The binder covers a mostly helical face of the target, a baseplate hub subunit, where exposed hydrophobic side chains are bordered by polar and charged ones. It is a 68-residue minibinder with three helices. All structures and binding outcomes here come from computational prediction, and none has been checked by experiment.

Target sequence: MSNKLHQYYRTFKSYIRLPSGNSFYPSNVVEYTDSGELGVYAMTGKDEVLIKNPDALVNGEGLKEVIKSCVPGIKDVNKLLINDIHMICVAIKAASYGNTIDISSTCPHCNHKNLYGIDLLNVINTSTYLEDQYVVNLDNGLSIFIRPYDFSDNMTVAKTALEQAKFIRIMQSDMYSDEEKLSAFSNTINELSSLNFELIAKTIVRIVDETNGIDIVNNTAQTLADIKEFIANIDRADVNKIDSLLKEINQVGVNGDFDAVCDNCNKSFVVPVDFNPVSFFRES

Starting binder sequence: QSEEDKKKVKYYFNKLINNWLSSTTLERITLILKIIAHLPLSKKLKKRKIKELAKIYPEFAHYIEKHI

A model of the two together, with the target as the first chain:
């Protein structure tokens, strides 16, 4: 029997469709409504405290709690694609503070500093959708099937950042010799380079060369290790193809360019806006 | 070391981490080079670290070594 006070609970402020569509996730990750949409609440006072904590925003723990609070259809934030998280963050901000945000941008023609209103409802309504499949064809004959980054990839970056925070303390202290500073930096560079190849390898879901009978599905620790080694040893041109596709994928959803007109010179220019949660919530 | 250099090291490191998933390998290398530029180390030691970075990313070595 339900709580008698349930009639006083929050009501949904809006409904959204994710860039990944309405059937990408299993029910233990996202529980879609019958329409395939997700209901969005405004942030509570507790949620606002969490999002204002810079450390909690950077390490992702505060963001996970706010997403679960505001979008109850989300059951496992760690499995969400980054593109979906950006859409969710725009929707939460719109539900909490209204559909308009102000951004400051400098006109490239006359250097006048302008203040622009961005319509978040329009951003949501003009958002793009992810493709079902992304493939890179390498010069060596391999086809590389790639998924978008997800939130757990972001958490891996955050964990590595915490482990390397000692580097900044060492660099900024007079207590350490040049030799100790060089050692700390070399260790940090090696760890960041390993992270670079590991995260790229995690996005590779399958590698195929039908002519030579290669078909590797990336579903074990061993296949991840093999693909990481492969990525670290291929030509720059092939790394650039993979990087370029991942960057293109990252622009899917709510990210994009917004047309503006300068208040001083009346010329049109483009304002690029990235709804990355770290910068997006801090700027409000 | 100046307070401005300390701020820039922290700024570029945080930028590298926060934008990791929206950046390319080349963009990450570029941020690392900016961090090296502001470290409290001699020019000789900075050049040595740039050469070490080029060995880790041999396919990008020409670009990296331009910063020596």
């Amino acid at each position: 029997m339900s709580n008698k006070l349930h009639q006083y609970y929050r009501t949904f402020k809006s409904y959204i469709r994710l860039p990944s569509g309405n059937s990408f996730y299993p029910s233990n990750v996202v529980e879609y409504t019958d329409s395939g949409e997700l209901g969005v609440y405004a942030m509570t006072g507790k949620d606002e405290v969490l999002i204002k904590n810079p450390d909690a925003l950077v390490n992702g723990e505060g963001l996970k709690e706010v997403i679960k609070s505001c979008v109850p259809g989300i059951k496992d934030v760690n499995k969400l694609l980054i593109n979906d998280i950006h859409m969710i963050c725009v929707a939460i901000k719109a539900a909490s503070y209204g559909n308009t945000i102000d951004i400051s941008s400098t006109c490239p023609h006359c250097n006048h500093k302008n203040l622009y209103g961005i319509d978040l409802l329009n951003v949501i309504n003009t958002s793009t959708y992810l493709e079902d499949q992304y493939v890179v064809n390498l010069d060596n004959g391999l086809s590389i099937f790639i998924r978008p980054y997800d939130f757990s990839d972001n958490m891996t970056v955050a964990k590595t950042a915490l482990e390397q925070a000692k580097f900044i303390r060492i660099m900024q202290s007079d207590m350490y010799s040049d030799e100790e500073k060089l050692s700390a930096f070399s260790n940090t560079i090696n760890e960041l380079s390993s992270l670079n190849f590991e995260l790229i390898a995690k996005t590779i879901v399958r590698i195929v060369d039908e002519t030579n009978g290669i078909d590797i599905v990336n579903n074990t620790a061993q296949t991840l290790a093999d693909i990481k080694e492969f990525i670290a040893n291929i030509d720059r041109a092939d790394v650039n193809k993979i990087d370029s596709l991942l960057k293109e994928i990252n622009q899917v959803g709510v990210n994009g360019d917004f047309d503006a007109v300068c208040d001083n010179c009346n010329k049109s220019f483009v304002v690029p806006v990235d709804f990355n949660p770290v910068s997006f919530f801090r700027e409000s | 070391q100046s307070e401005e250099d300390k701020k820039k090291v922290k700024y570029y490191f945080n930028k590298l981490i926060n934008n990791w998933l929206s950046s390319t390998t080349l963009e990450r290398i570029t941020l690392i080079l900016k961090i090296i530029a502001h470290l409290p180390l001699s020019k000789k030691l900075k050049k040595r670290k740039i050469k070490e970075l080029a060995k880790i990313y041999p396919e990008f070595a020409h670009y990296i070594e331009k910063h020596i």

Edits are always to the binder, and each trial is compared with the working design, meaning the best one up to that point.

The first trial is I17E, in helix 1, where the isoleucine rests against target V157 and A161. If you make this edit, predicted binding goes down sharply. The glutamate hydrogen bonds to target T160 and the backbone of A161, but loses V157. Those bonds probably cannot repay the cost of putting a charge into a largely nonpolar site.

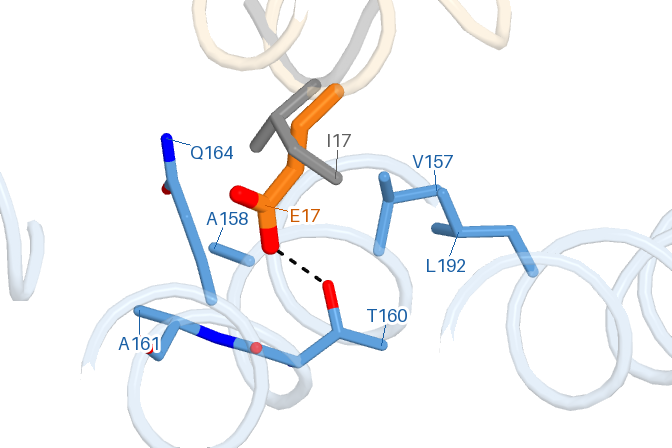
I17E near target V157, T160 and A161, with the old side chain in gray, the new one in orange and target residues in blue. Each close-up shows one of several predicted models, with close polar atoms joined by dashes; the text goes by what most predictions agree on, which may be fewer bonds.

I56T changes a helix 3 residue that only grazes target I189, N190 and S193. With this variant, binding is expected to decrease relative to the working design, which is still the starting sequence. Threonine brushes S193 and F197 and no longer reaches I189 or N190. A shorter side chain may offer too little nonpolar surface here, though such light contacts are thin evidence.

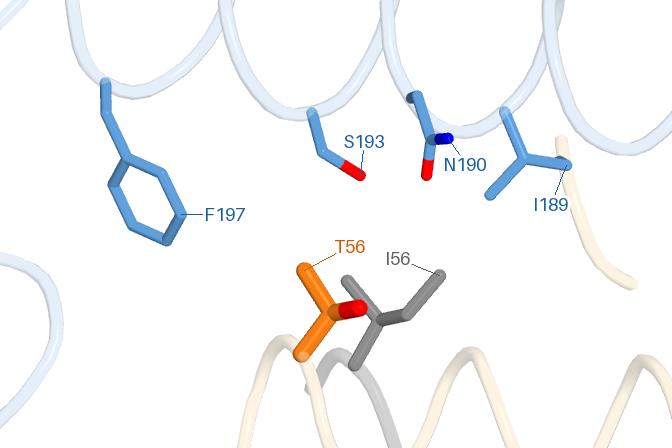
I56T with target I189, N190, S193 and F197.

T25I sits in helix 2, where the threonine hydrogen bonds to target N196 and D243, with a backbone hydrogen bond to D243 as well. Swap in T25I and the design ends up a stronger binder in the model. Isoleucine keeps the backbone bond and lies against both residues, while binder N18 and S22 gain hydrogen bonds to target N276 and D274. The hydroxyl seems dispensable, and a similarly branched but larger nonpolar group may seat this region better. T25I joins the working design.

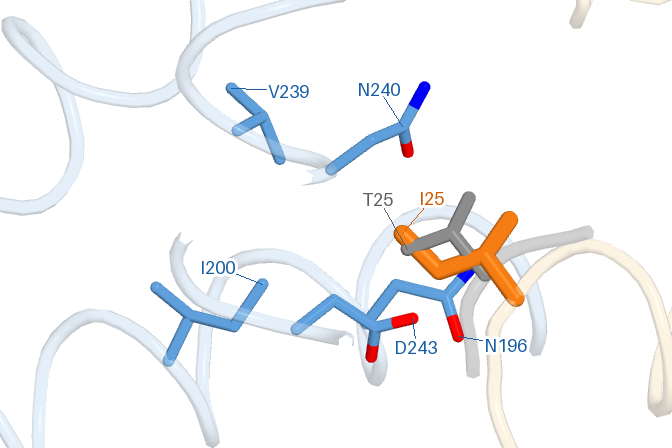
T25I with target N196, V239 and D243.

F13Y/L39I combines edits in helix 1 and the loop after helix 2. F13 contacts target Q164, F167 and I168, while L39 contacts M171 and F185. Against the working design, the pair likely ties on binding. Y13 keeps F167 and I168 and hydrogen bonds to the target backbone at A161, and I39 has the same partners as the leucine. Both edits largely preserve the nonpolar contact, which may explain the tie. Neither is kept.

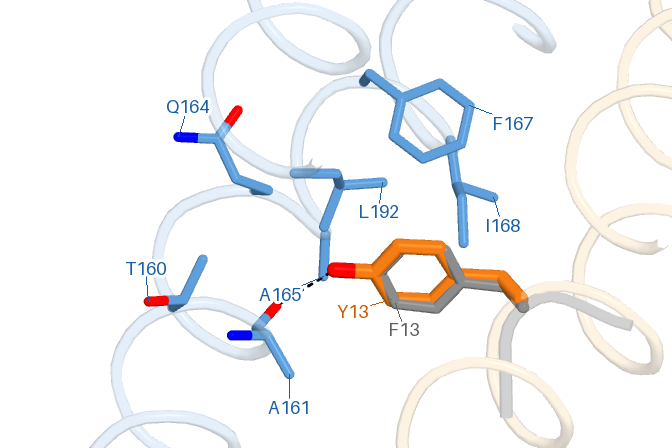
F13Y with target A161, Q164, A165, F167 and I168.

W20I replaces a tryptophan in the loop after helix 1 that spans target V157, L192, L195, N196 and L199. If you make this edit, computed binding drops. Isoleucine reaches only V157 and L195. Binder L16 and L21 pick up L192 and L199, but apparently do not make up for the broad ring that covered this hydrophobic patch.

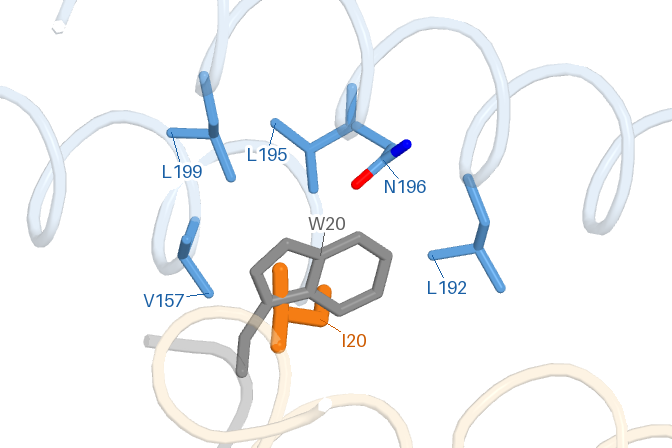
W20I with target V157, L192, L195, N196 and L199.

In N18Y/Y57Q, the helix 1 asparagine touches target V278 and makes a backbone hydrogen bond to N276. The tyrosine, in the loop after helix 3, leans on target S193 and hydrogen bonds to N196. With both edits, binding is expected to fall far below that of the working design. Y18 retains the old contacts and adds target V58, while Q57 hydrogen bonds to N190 and S193 but loses N196. Removing the ring at 57 could be costly, as could adding bulk at 18, and the trial cannot separate them.

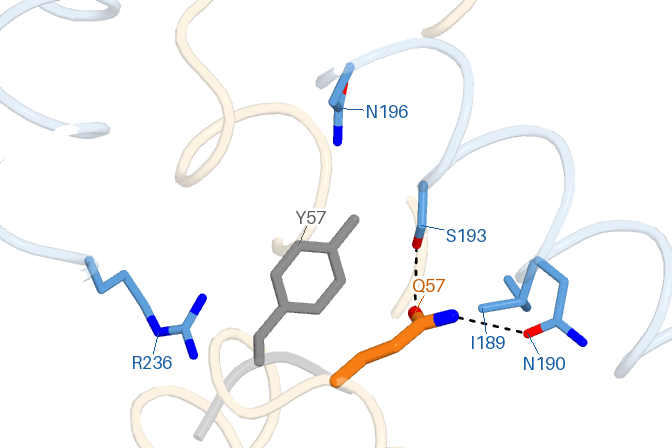
Y57Q with target N190, S193 and N196.

I17F returns to helix 1, where the isoleucine now touches only target A161. Swap in I17F and the binder is predicted to bind more strongly. The ring reaches V157, T160, A161 and L192, and binder I32 and I56 gain contacts with target L192 and I189. Phenylalanine seems to fill nonpolar space between target helices that isoleucine leaves open, without bringing in a charge as glutamate does. The working design becomes I17F/T25I.

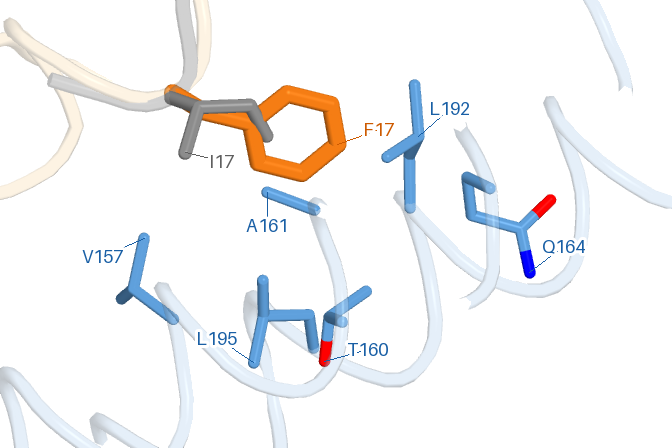
I17F with target V157, T160, A161 and L192.

Q1D/K10Y changes the N-terminal residue, which brushes target M171 and Q172, and a helix 1 lysine in faint contact with I168. Against the working design, it likely draws level on binding. D1 has no lasting partner and Y10 settles against I168, while binder F13 and I35 lose touch with target F167. Gains and losses at this edge may cancel, and the pair is not carried forward.

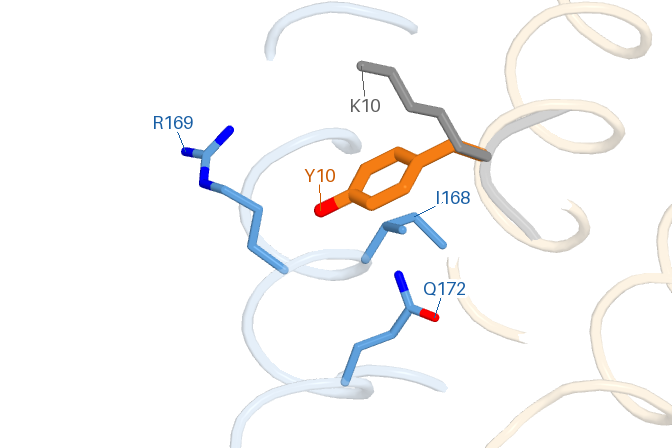
K10Y with target I168, R169 and Q172.

F17W enlarges the ring that lies against target V157, T160, A161 and L192. If you make this edit, predicted binding falls steeply. Tryptophan keeps T160 and A161 but trades V157 and L192 for Q164 and L195. Binder L21 also loses target V157, and I56 loses I189. The site seems to have a size limit, with the larger ring sitting differently and disturbing other contacts.

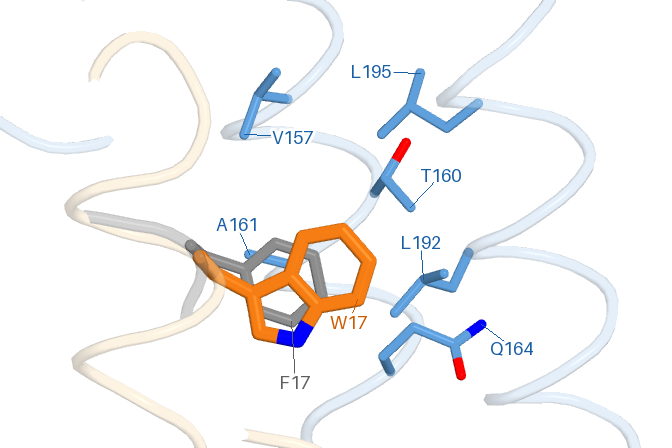
F17W with target V157, T160, A161, Q164, L192 and L195.

F13Y is next tried alone, at a point where the phenylalanine contacts target Q164, A165, F167 and I168. With this variant, binding is expected to stay level with the working design. Tyrosine keeps all those partners and adds hydrogen bonds to the target backbone at A161, Q164 and A165. The ring probably does the useful work, with the hydroxyl gaining about as much as it gives up by leaving water. F13 stays.

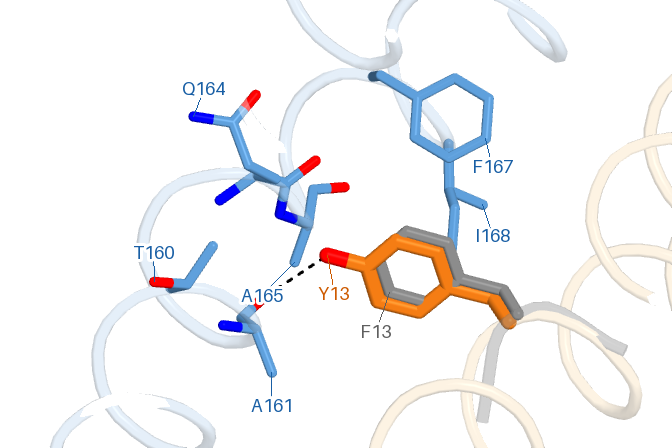
F13Y with target A161, Q164, A165, F167 and I168.

K44S alters a helix 3 lysine that makes no persistent contact with the target. Swap in K44S and the modelled binder binds about as well as the working design. Serine also stays clear of the target, which fits a position outside the interface. Binder I35 and P40 lose target F167 and M171 at no evident cost. The edit is not adopted.

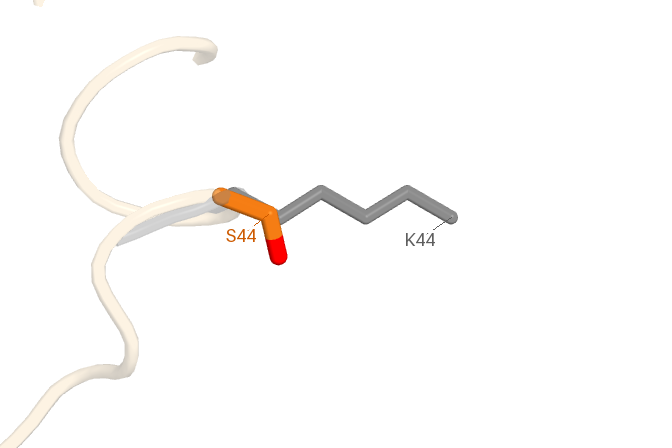
K44S, with no target residue close enough to be drawn.

L53V shortens a helix 3 leucine that just reaches target I189. Against the working design, it likely loses on binding. Valine does not hold that contact, and farther away binder K6 and F13 lose target Q172 and F167. So small a direct loss hardly explains the result. Valine is less suited to a helix than leucine, so it may also support helix 3 less well.

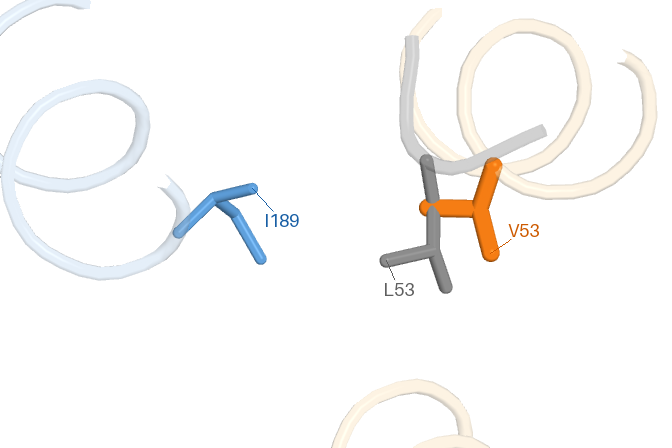
L53V with target I189.

K7R/K49N changes two lysines. K7, in helix 1, has no regular partner on the target. K49, in helix 3, lies along target L182 and F185 and hydrogen bonds to S186 and the backbone of L182. If you make both edits, predicted binding goes up. R7 remains out of contact and N49 keeps only F185, while binder V9, P40 and L45 gain target I168, Q172 and K181. The contacts offer no clear explanation. Removing a charge from beside hydrophobic residues might help, but neither edit is tested alone. The working design becomes K7R/I17F/T25I/K49N.

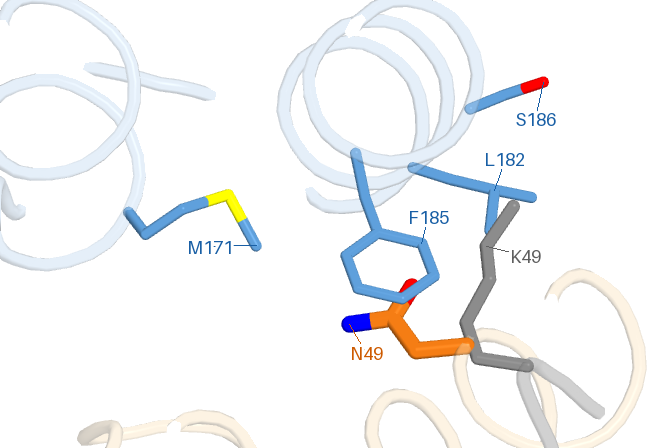
K49N with target M171, L182, F185 and S186.

I25Y replaces the isoleucine that sits against target N196 and D243 and makes a backbone hydrogen bond to D243. With this variant, binding is expected to weaken relative to the working design. Tyrosine touches both residues and adds V239, but the backbone bond disappears. Threonine and isoleucine both allow that bond, so the ring may be too bulky to let helix 2 sit close.

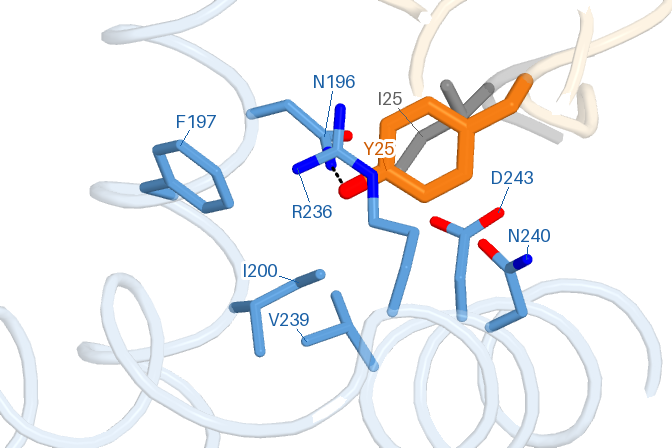
I25Y with target N196, V239 and D243.

I56K revisits an isoleucine that now rests on target I189 and N190 and makes a backbone hydrogen bond to R236. Swap in I56K and predicted binding is much the same. Lysine keeps I189 and N190, reaches S193 and hydrogen bonds to N190, though the bond to R236 is gone. Its long carbon chain probably stands in for isoleucine in a way that threonine, tried on the starting design, cannot. I56 is retained.

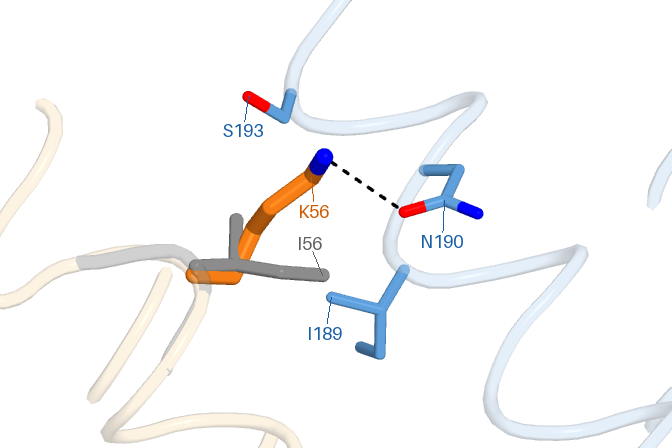
I56K with target I189, N190 and S193.

R48Q/E59I replaces two charged residues. R48, in helix 3, forms a salt bridge with target E179 and touches L182, and E59, in the loop beyond, forms one with R236. Against the working design, the pair likely loses on binding by a wide margin. Q48 and I59 still touch L182 and R236, but neither can pair charges, and the salt bridge from binder R28 to target D243 goes too. Lost charge pairing is the probable cause, though the share of each edit is unknown.

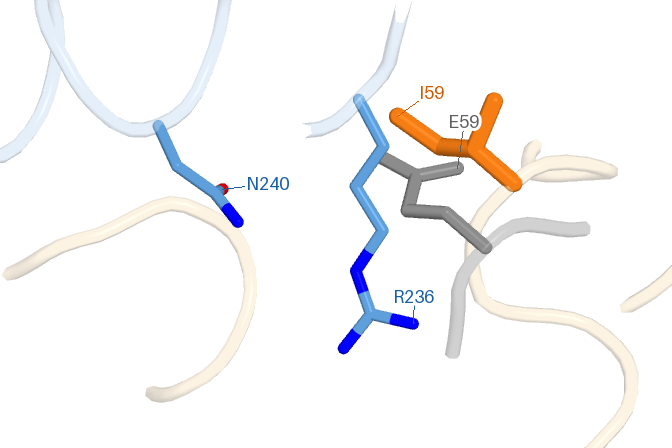
E59I with target R236 and N240.

The best design overall is K7R/I17F/T25I/K49N, which has a confidently modelled interface and is predicted to bind far better than the start.

Final binder sequence: QSEEDKRKVKYYFNKLFNNWLSSTILERITLILKIIAHLPLSKKLKKRNIKELAKIYPEFAHYIEKHI

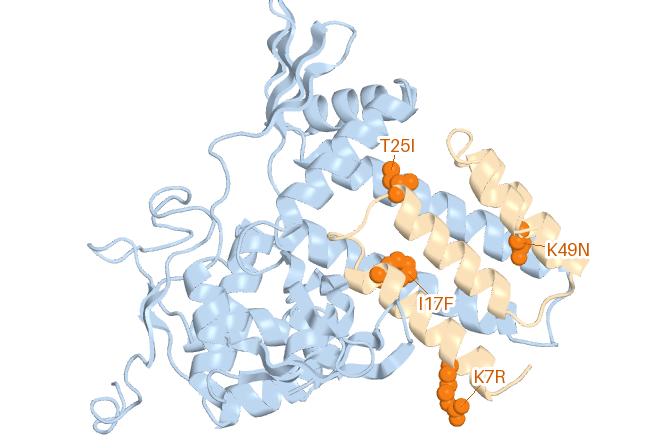
The final complex, with the target in pale blue, the binder in pale orange and the side chains that differ from the start as orange spheres.

The predictions favor well-fitted hydrophobic side chains over the target patch formed by V157, A161, L192 and L195. That means phenylalanine at binder position 17, where glutamate and tryptophan both fare much worse, and a broad tryptophan rather than isoleucine at 20. Position 13 takes either phenylalanine or tyrosine against target I168. At 25, they favor a compact nonpolar residue that preserves the backbone hydrogen bond to target D243.

Near target I189, the predictions favor side chains with enough reach: leucine over valine at binder position 53, and isoleucine or lysine rather than threonine at 56. Around the edge, they favor keeping binder R48 and E59 opposite target E179 and R236, keeping N18 and Y57, and taking R7 with N49, although each of these rests on a paired edit. The changes to avoid are a charge or an oversized ring in the hydrophobic center, shorter side chains over the nonpolar patches, and stripping the salt bridges from the rim.